# Nanobody replacements against a nucleotidyl transferase domain protein

The target is a polymerase nucleotidyl transferase domain-containing protein from Verrucomicrobiales.

Target sequence: MTDIKRYCDDIAAACKPQRIILFGSYAYGKPTEDSDVDVLVVLPKSRRVMRDTAVKIRLKVDADFPVDVLVRGEVEVERRVRQKDLFMTHITNEGKVMYEAVHA

Starting nanobody binder, numbered sequentially: EVQLVESGGGLVQPGGSLTLSCAASGFTSSKYINAWYRQAPGKKRELVAAIFLSGAWVYMDSVKGRFTISRDNAKNSVYLQMNSLRAEDTAVYYCAREYGFFLGPDSWGQGTLVTVSS

Predicted complex (target, then binder):
């Protein structure tokens, strides 16, 4: 968990997201040594989501463990939850918030 | 107030070494990505090296193996060790705090001049 938190903090420092949500086995259960760490990076409403952001995170932000990174905008996340998308609703309701931007 | 103060610049011969220091105040350096940039006359300011919260680092290709970025959390300071200096390393070096590494700095120091010349 400490290594996952450090990784999320580095991501946050790289792209200044609205929040980062841990999901999958590391959030809900007992991960195995073969489990990927799954993170959703949610960008603020004011920011356009660039298609290469997940690749940039994978290339520039080091992880010592297998990781899957998803990047989405807050507008899309809100829309999919409103539309009852099972995947996005599960992440937002059951995931662990690893980083959240401090509102000024 | 956020402040970054560089020191350690000077005149050095090719092949020589310098250590640049950046003293940070008004914020905790270890909670941000800190970076060194440089600007040669007539050139755009360019990233030289950065250090992440975890201690991981990134270098521009031309300085890999010659420059080392480091952080001392107790002194709230960031360093750039520059070895095997070349004439093309001549520039004003700036310490920066990254707003977001993919987005750019939000705070800069005043700069310290490094001149590599015979």

Every structure and outcome here is a computed prediction rather than a measurement.

## 1. Ile33Gln

Q: Which way does binding move with Ile33Gln in the binder's CDR1 loop?

A: Sharply downward, the prediction says. Ile33 rests against Ala13 in a target helix, and with glutamine there is no reliable model of the complex. A polar amide is probably a poor partner for alanine's methyl group. The starting design remains the running best.

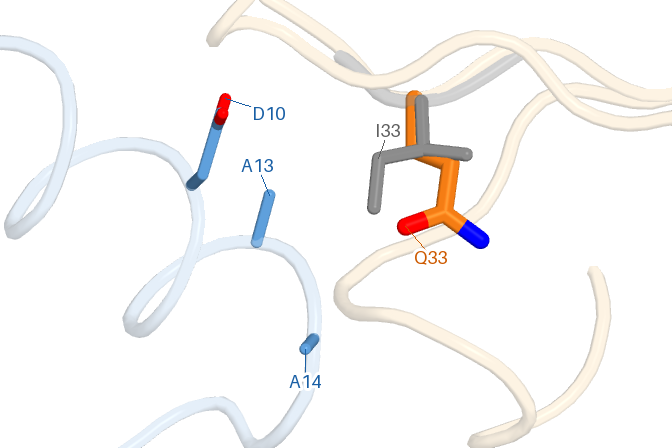
Ile33Gln laid onto the earlier pose, with the old side chain gray, the new one orange, and target Asp10, Ala13 and Ala14 blue. The close-ups each come from a single predicted structure, whose polar contacts are dashed; the text counts only contacts that most of the models share.

## 2. Leu103Ile

Q: What is the binding consequence of Leu103Ile in CDR3?

A: Enhanced predicted binding, making this mutant the running best. Both side chains lie against Lys16 in a target loop, so the contacts alone do not explain the gain. Isoleucine branches closer to the backbone, which may suit the local shape.

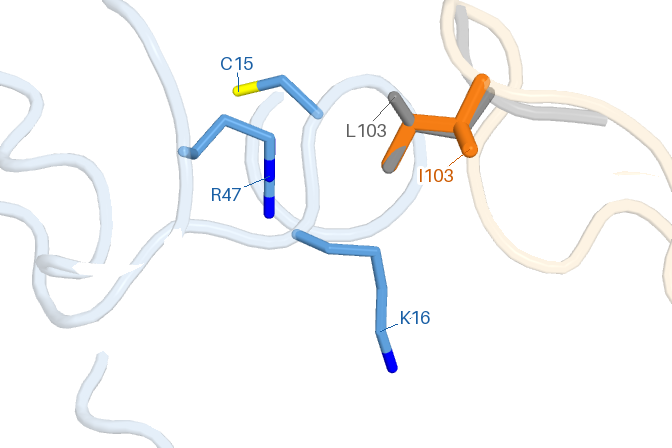
Leu103Ile with target Cys15, Lys16 and Arg47.

## 3. Ile103Asp

Q: Is the Ile103Asp mutant likely to gain or lose affinity?

A: It is predicted to lose a great deal. Isoleucine's packing against target Lys16 gives way to an uncertain binding position. Although aspartate could pair with lysine's charged tip, covering the hydrocarbon stem may matter more.

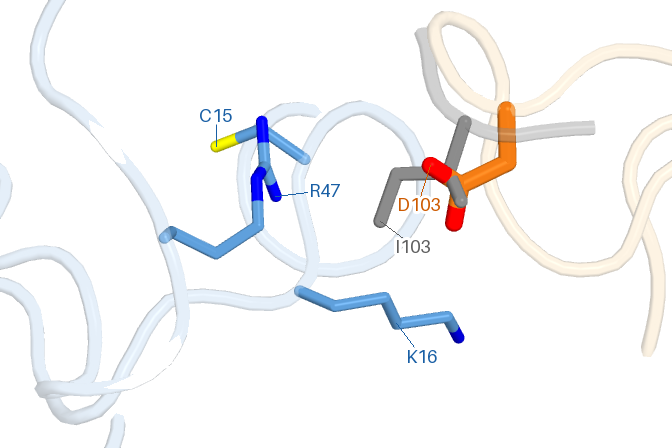
Ile103Asp with target Cys15, Lys16 and Arg47.

## 4. Phe102His

Q: Does Phe102His in CDR3 alter recognition of the target?

A: Yes, modelled recognition is severely compromised. Phe102 nestles among target Ala14, Cys15, Lys56, Ile57 and Lys60, bridging two helical stretches, and forms a backbone-to-backbone hydrogen bond with Ala14. The histidine mutant cannot be placed reliably, perhaps because its smaller, more polar ring fills this site poorly.

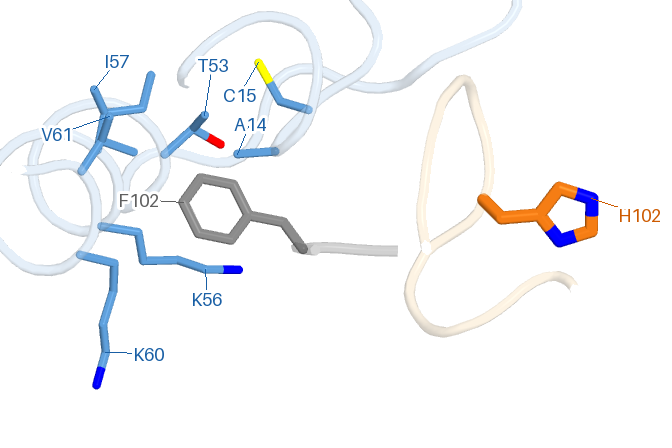
Phe102His on the earlier pose, near target Ala14, Cys15, Lys56, Ile57 and Lys60.

## 5. Phe102Tyr

Q: Does Phe102Tyr make this a weaker or a stronger binder?

A: A far weaker one, by prediction. Tyrosine retains the ring that fits between the target helices, yet no dependable complex emerges. Its added hydroxyl may lack either room or a hydrogen-bond partner.

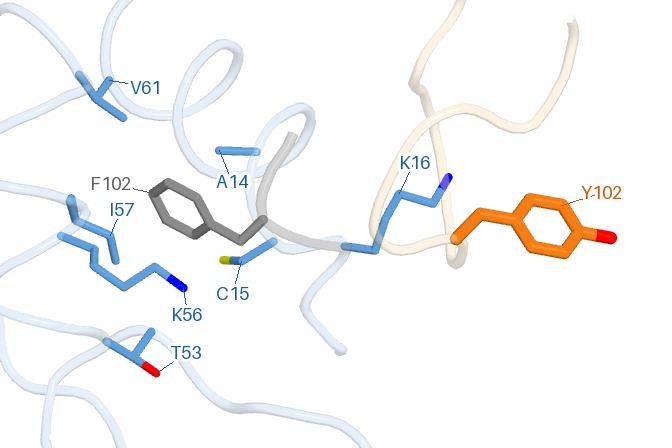
Phe102Tyr on the earlier pose, near target Ala14, Cys15, Lys56 and Ile57.

## 6. Phe102Arg

Q: In which direction does Phe102Arg move binding?

A: Steeply downward in the model, with no trustworthy bound arrangement. A flexible, positively charged side chain replaces the ring beside target Lys56 and Lys60, plausibly adding repulsion to the loss of packing.

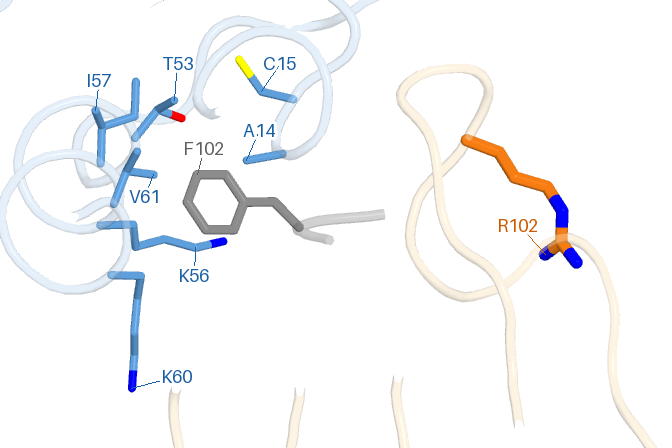
Phe102Arg on the earlier pose, near target Lys56, Ile57 and Lys60.

## 7. Phe102Gln

Q: How would you summarise the effect of Phe102Gln?

A: Greatly reduced predicted binding, and an unresolved interface. Glutamine offers little to replace the ring's broad contact with target Ala14, Cys15 and Ile57. Together with histidine, tyrosine and arginine, it suggests that this site needs a closely fitting, fully nonpolar side chain.

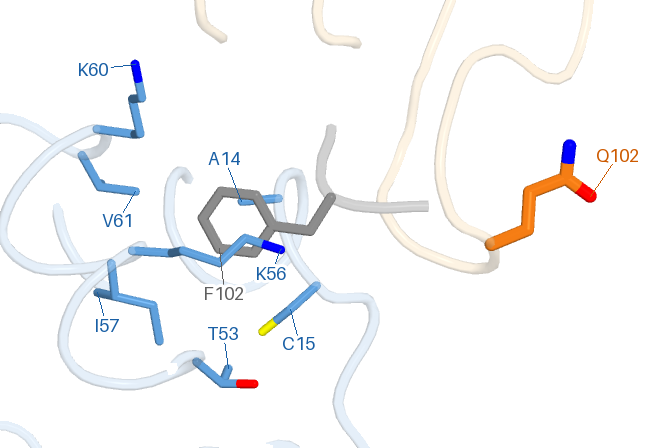
Phe102Gln on the earlier pose, near target Ala14, Cys15 and Ile57.

## 8. Phe101Tyr

Q: Should Phe101Tyr in CDR3 be expected to raise or lower affinity?

A: A large loss is expected. Phe101 leans on target Ala14, while its backbone hydrogen-bonds to those of Ala13 and Ala14. Tyrosine could in principle do the same, so these contacts do not explain why the mutant has no convincing placement.

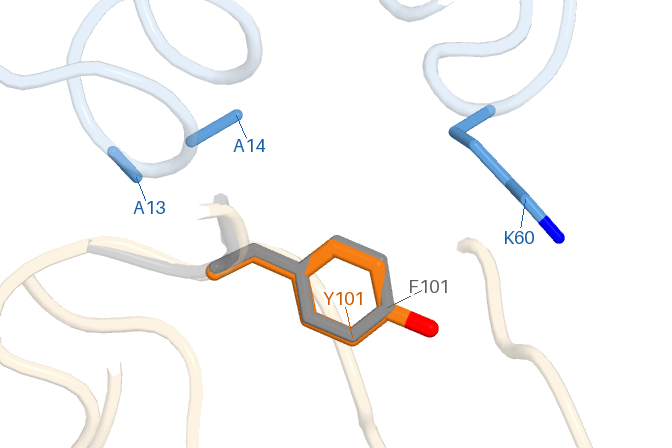
Phe101Tyr with target Ala13, Ala14 and Lys60.

## 9. Leu53Phe

Q: Does Leu53Phe in CDR2 help or compromise recognition?

A: Predicted recognition suffers badly. In the running best, the backbone of Leu53 hydrogen-bonds to target Asp10, whereas the mutant's position is uncertain. A bulky ring may crowd the helix and displace that backbone.

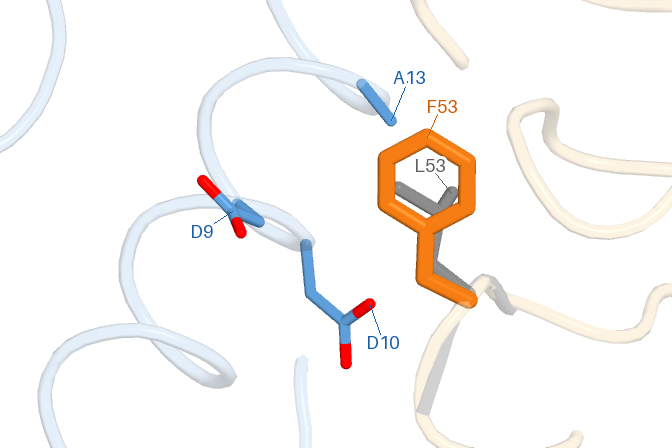
Leu53Phe on the earlier pose, near target Asp9, Asp10 and Ala13.

## 10. Leu53Met

Q: Might Leu53Met change the binder's strength?

A: Yes, it is computed to be much weaker. No reliable complex replaces the one with the backbone bond to target Asp10. Methionine is close to leucine in size, so leucine's branched shape may explain both replacements better than bulk does.

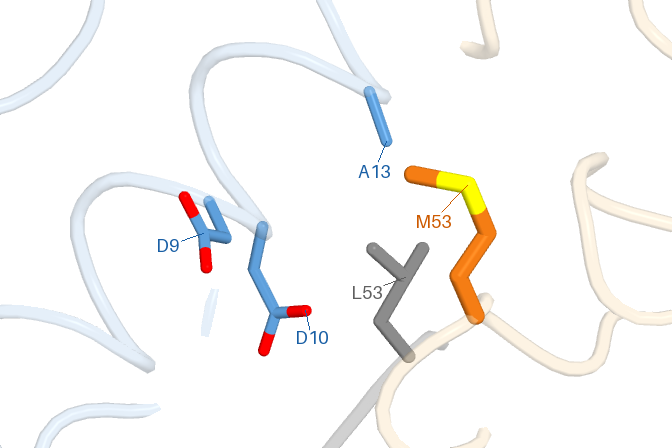
Leu53Met with target Asp9, Asp10 and Ala13.

## 11. Val58Gly

Q: Where does binding go with Val58Gly in CDR2?

A: Far downward, as modelled. Val58 only grazes target Lys60, which hardly explains why the mutant lacks a credible binding position. Glycine may loosen the binder's own backbone.

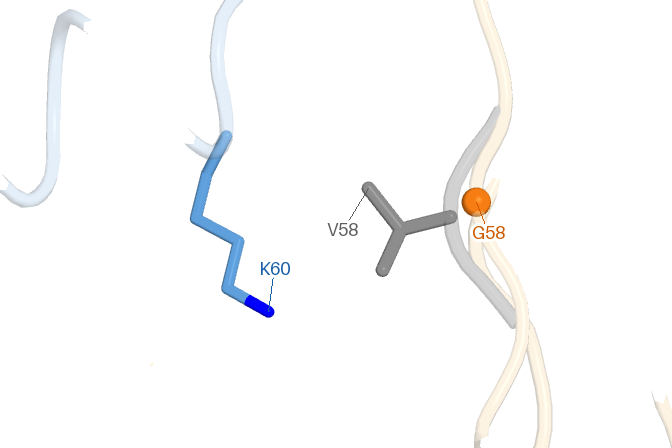
Val58Gly on the earlier pose, near target Lys60.

## 12. Ile103Glu

Q: What does Ile103Glu mean for binding?

A: Much reduced binding is predicted, with no secure placement. Glutamate reaches farther than aspartate, yet it too fails to stand in for isoleucine against target Lys16. Nonpolar packing appears more useful here than an opposite charge.

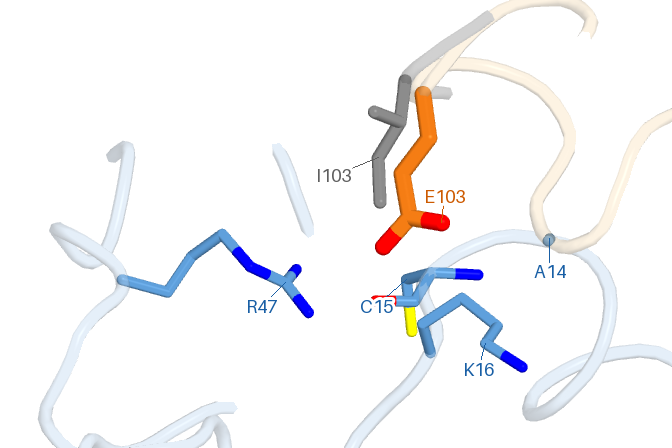
Ile103Glu on the earlier pose, near target Cys15, Lys16 and Arg47.

## 13. Phe52Ser

Q: Is affinity likely to rise or fall with Phe52Ser in CDR2?

A: It is predicted to fall a long way. Phe52 presses against target Asp10, and with serine the complex becomes doubtful. The small polar side chain probably leaves a gap where the ring meets the helix.

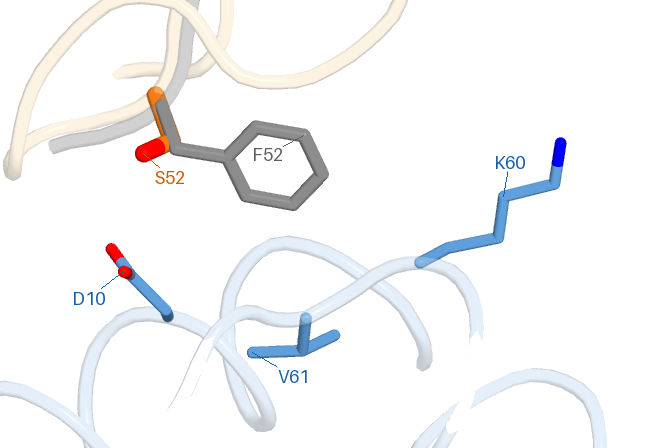
Phe52Ser on the earlier pose, near target Asp10, Lys60 and Val61.

## 14. Phe101Val

Q: Does Phe101Val affect recognition of the target?

A: Yes, computed recognition is heavily compromised, leaving no well-defined interface. Valine may be too short to cover target Ala14, or its branching may disturb the backbone bonds to Ala13 and Ala14. Given the tyrosine result, neither a ring nor nonpolar character alone seems sufficient.

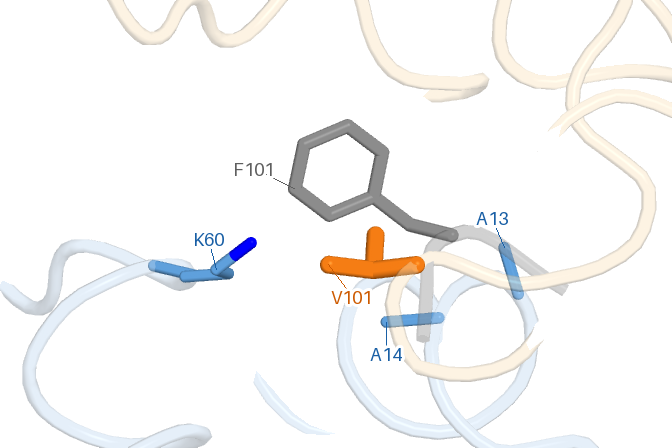
Phe101Val with target Ala13, Ala14 and Lys60.

## 15. Ala56Lys

Q: Would Ala56Lys in CDR2 make the binder weaker or stronger?

A: Stronger, by prediction, and it joins Ile103 in the running best. The binder's Ala56 scarcely reaches target Asp62. Lysine lies against that residue and forms salt bridges with both Asp62 and Asp64, so its length and positive charge appear to suit this acidic loop.

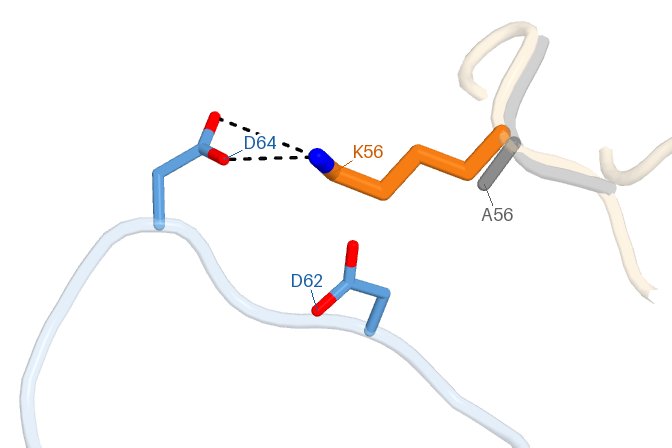
Ala56Lys with target Asp62 and Asp64.

## 16. Val58Gln

Q: Which way does Val58Gln shift binding?

A: Upward in the model, and this mutant becomes the running best. Where valine merely brushes target Lys60, glutamine packs against it and hydrogen-bonds to its backbone. The binder's Lys56 loses its salt bridge to target Asp62, but the new contacts apparently outweigh that cost.

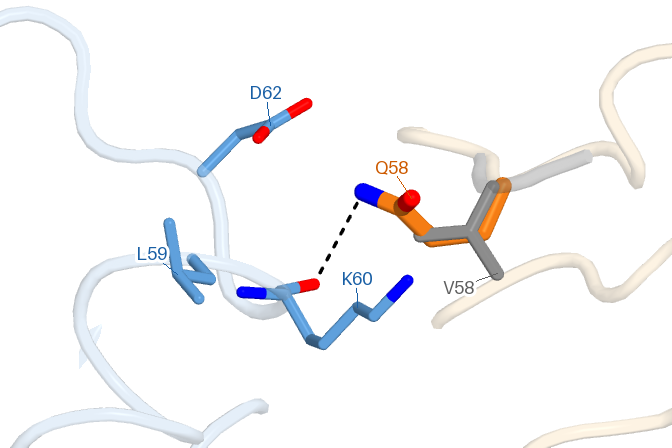
Val58Gln with target Leu59, Lys60 and Asp62.

## 17. Ser54Gly

Q: In brief, what does Ser54Gly in CDR2 do to binding?

A: It reduces predicted binding. Ser54 hydrogen-bonds to target Asp10 through both backbone and side chain. Glycine makes only glancing contact with Arg6 and Asp10, so the likely cause is the loss of those bonds with little in return.

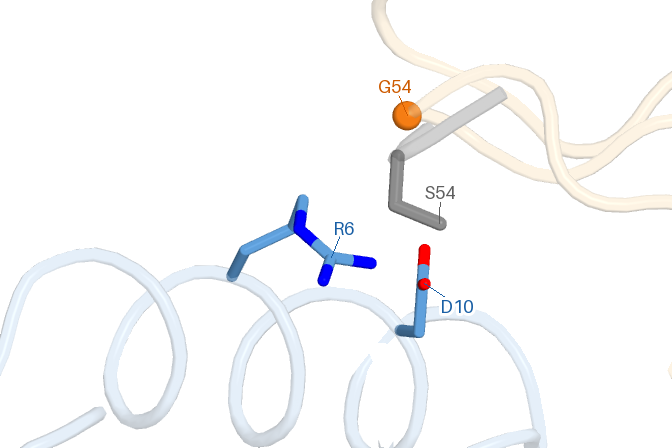
Ser54Gly with target Arg6 and Asp10.

## 18. Ser54Tyr

Q: Is the Ser54Tyr mutant likely to gain or lose affinity?

A: It is predicted to gain, and becomes the running best. Tyrosine also gives up serine's bonds to target Asp10, but it lies against Arg6 and Asp9 and hydrogen-bonds to Asp9. Nearby, binder Phe52 gains packing with target Val61, and binder Leu53 with target Asp9 and Ala13. This broader contact probably supplies the compensation that glycine lacks.

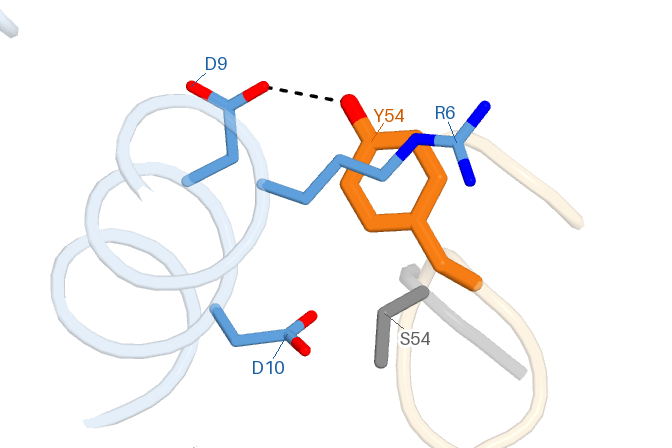
Ser54Tyr with target Arg6, Asp9 and Asp10.

## 19. Ile33Pro

Q: Does Ile33Pro in CDR1 improve or compromise recognition?

A: Modelled recognition is greatly compromised. Proline still sits against target Ala13, as isoleucine does, so the contact does not explain the drop. Its constrained ring and missing backbone NH may strain the binder.

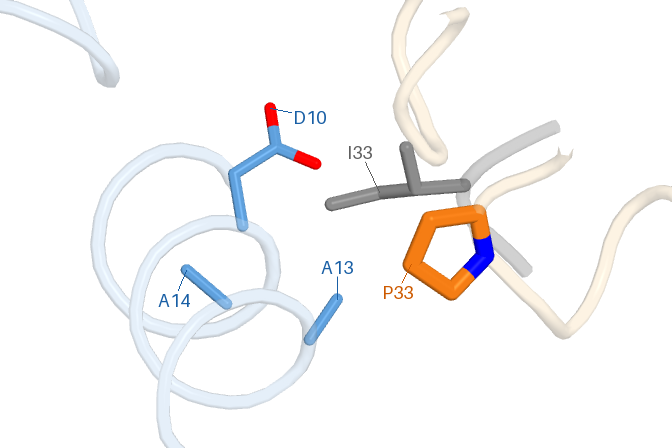
Ile33Pro with target Asp10, Ala13 and Ala14.

## The best design and what the predictions favor

The best design overall carries Leu103Ile, Ala56Lys, Val58Gln and Ser54Tyr. It ranks far above the start, and its interface is predicted with confidence.

Final sequence: EVQLVESGGGLVQPGGSLTLSCAASGFTSSKYINAWYRQAPGKKRELVAAIFLYGKWQYMDSVKGRFTISRDNAKNSVYLQMNSLRAEDTAVYYCAREYGFFIGPDSWGQGTLVTVSS

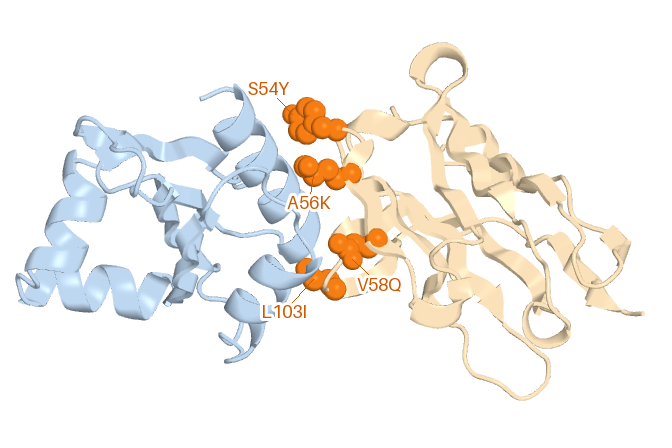
The whole final complex, with the target pale blue, the binder pale orange and side chains that differ from the start as orange spheres.

The predictions favor a closely fitted nonpolar centre. In the binder's CDR3, Phe101 and Phe102 combine packing with backbone hydrogen bonds around target Ala14, and Phe102 reaches across to the helix bearing Ile57. Binder Tyr99 and Ile103 rest against target Lys16, with isoleucine preferred to leucine at 103. Binder Ile33, Phe52 and Leu53 cover the target helix around Asp9, Asp10 and Ala13.

Around that centre, the predictions favor CDR2 side chains long enough to pack and make polar contacts together. These are tyrosine at 54 for target Arg6 and Asp9, lysine at 56 for target Asp62 and Asp64, and glutamine at 58, which in the final model hydrogen-bonds to target Asp62 as well as the Lys60 backbone.

In the binder, the predictions argue against acidic residues at 103, glycine at 54 or 58, serine at 52, and glutamine or proline at 33. Even conservative replacements, such as tyrosine at 101 or 102 and methionine at 53, carry large predicted costs, so the two phenylalanines and the leucine are best kept.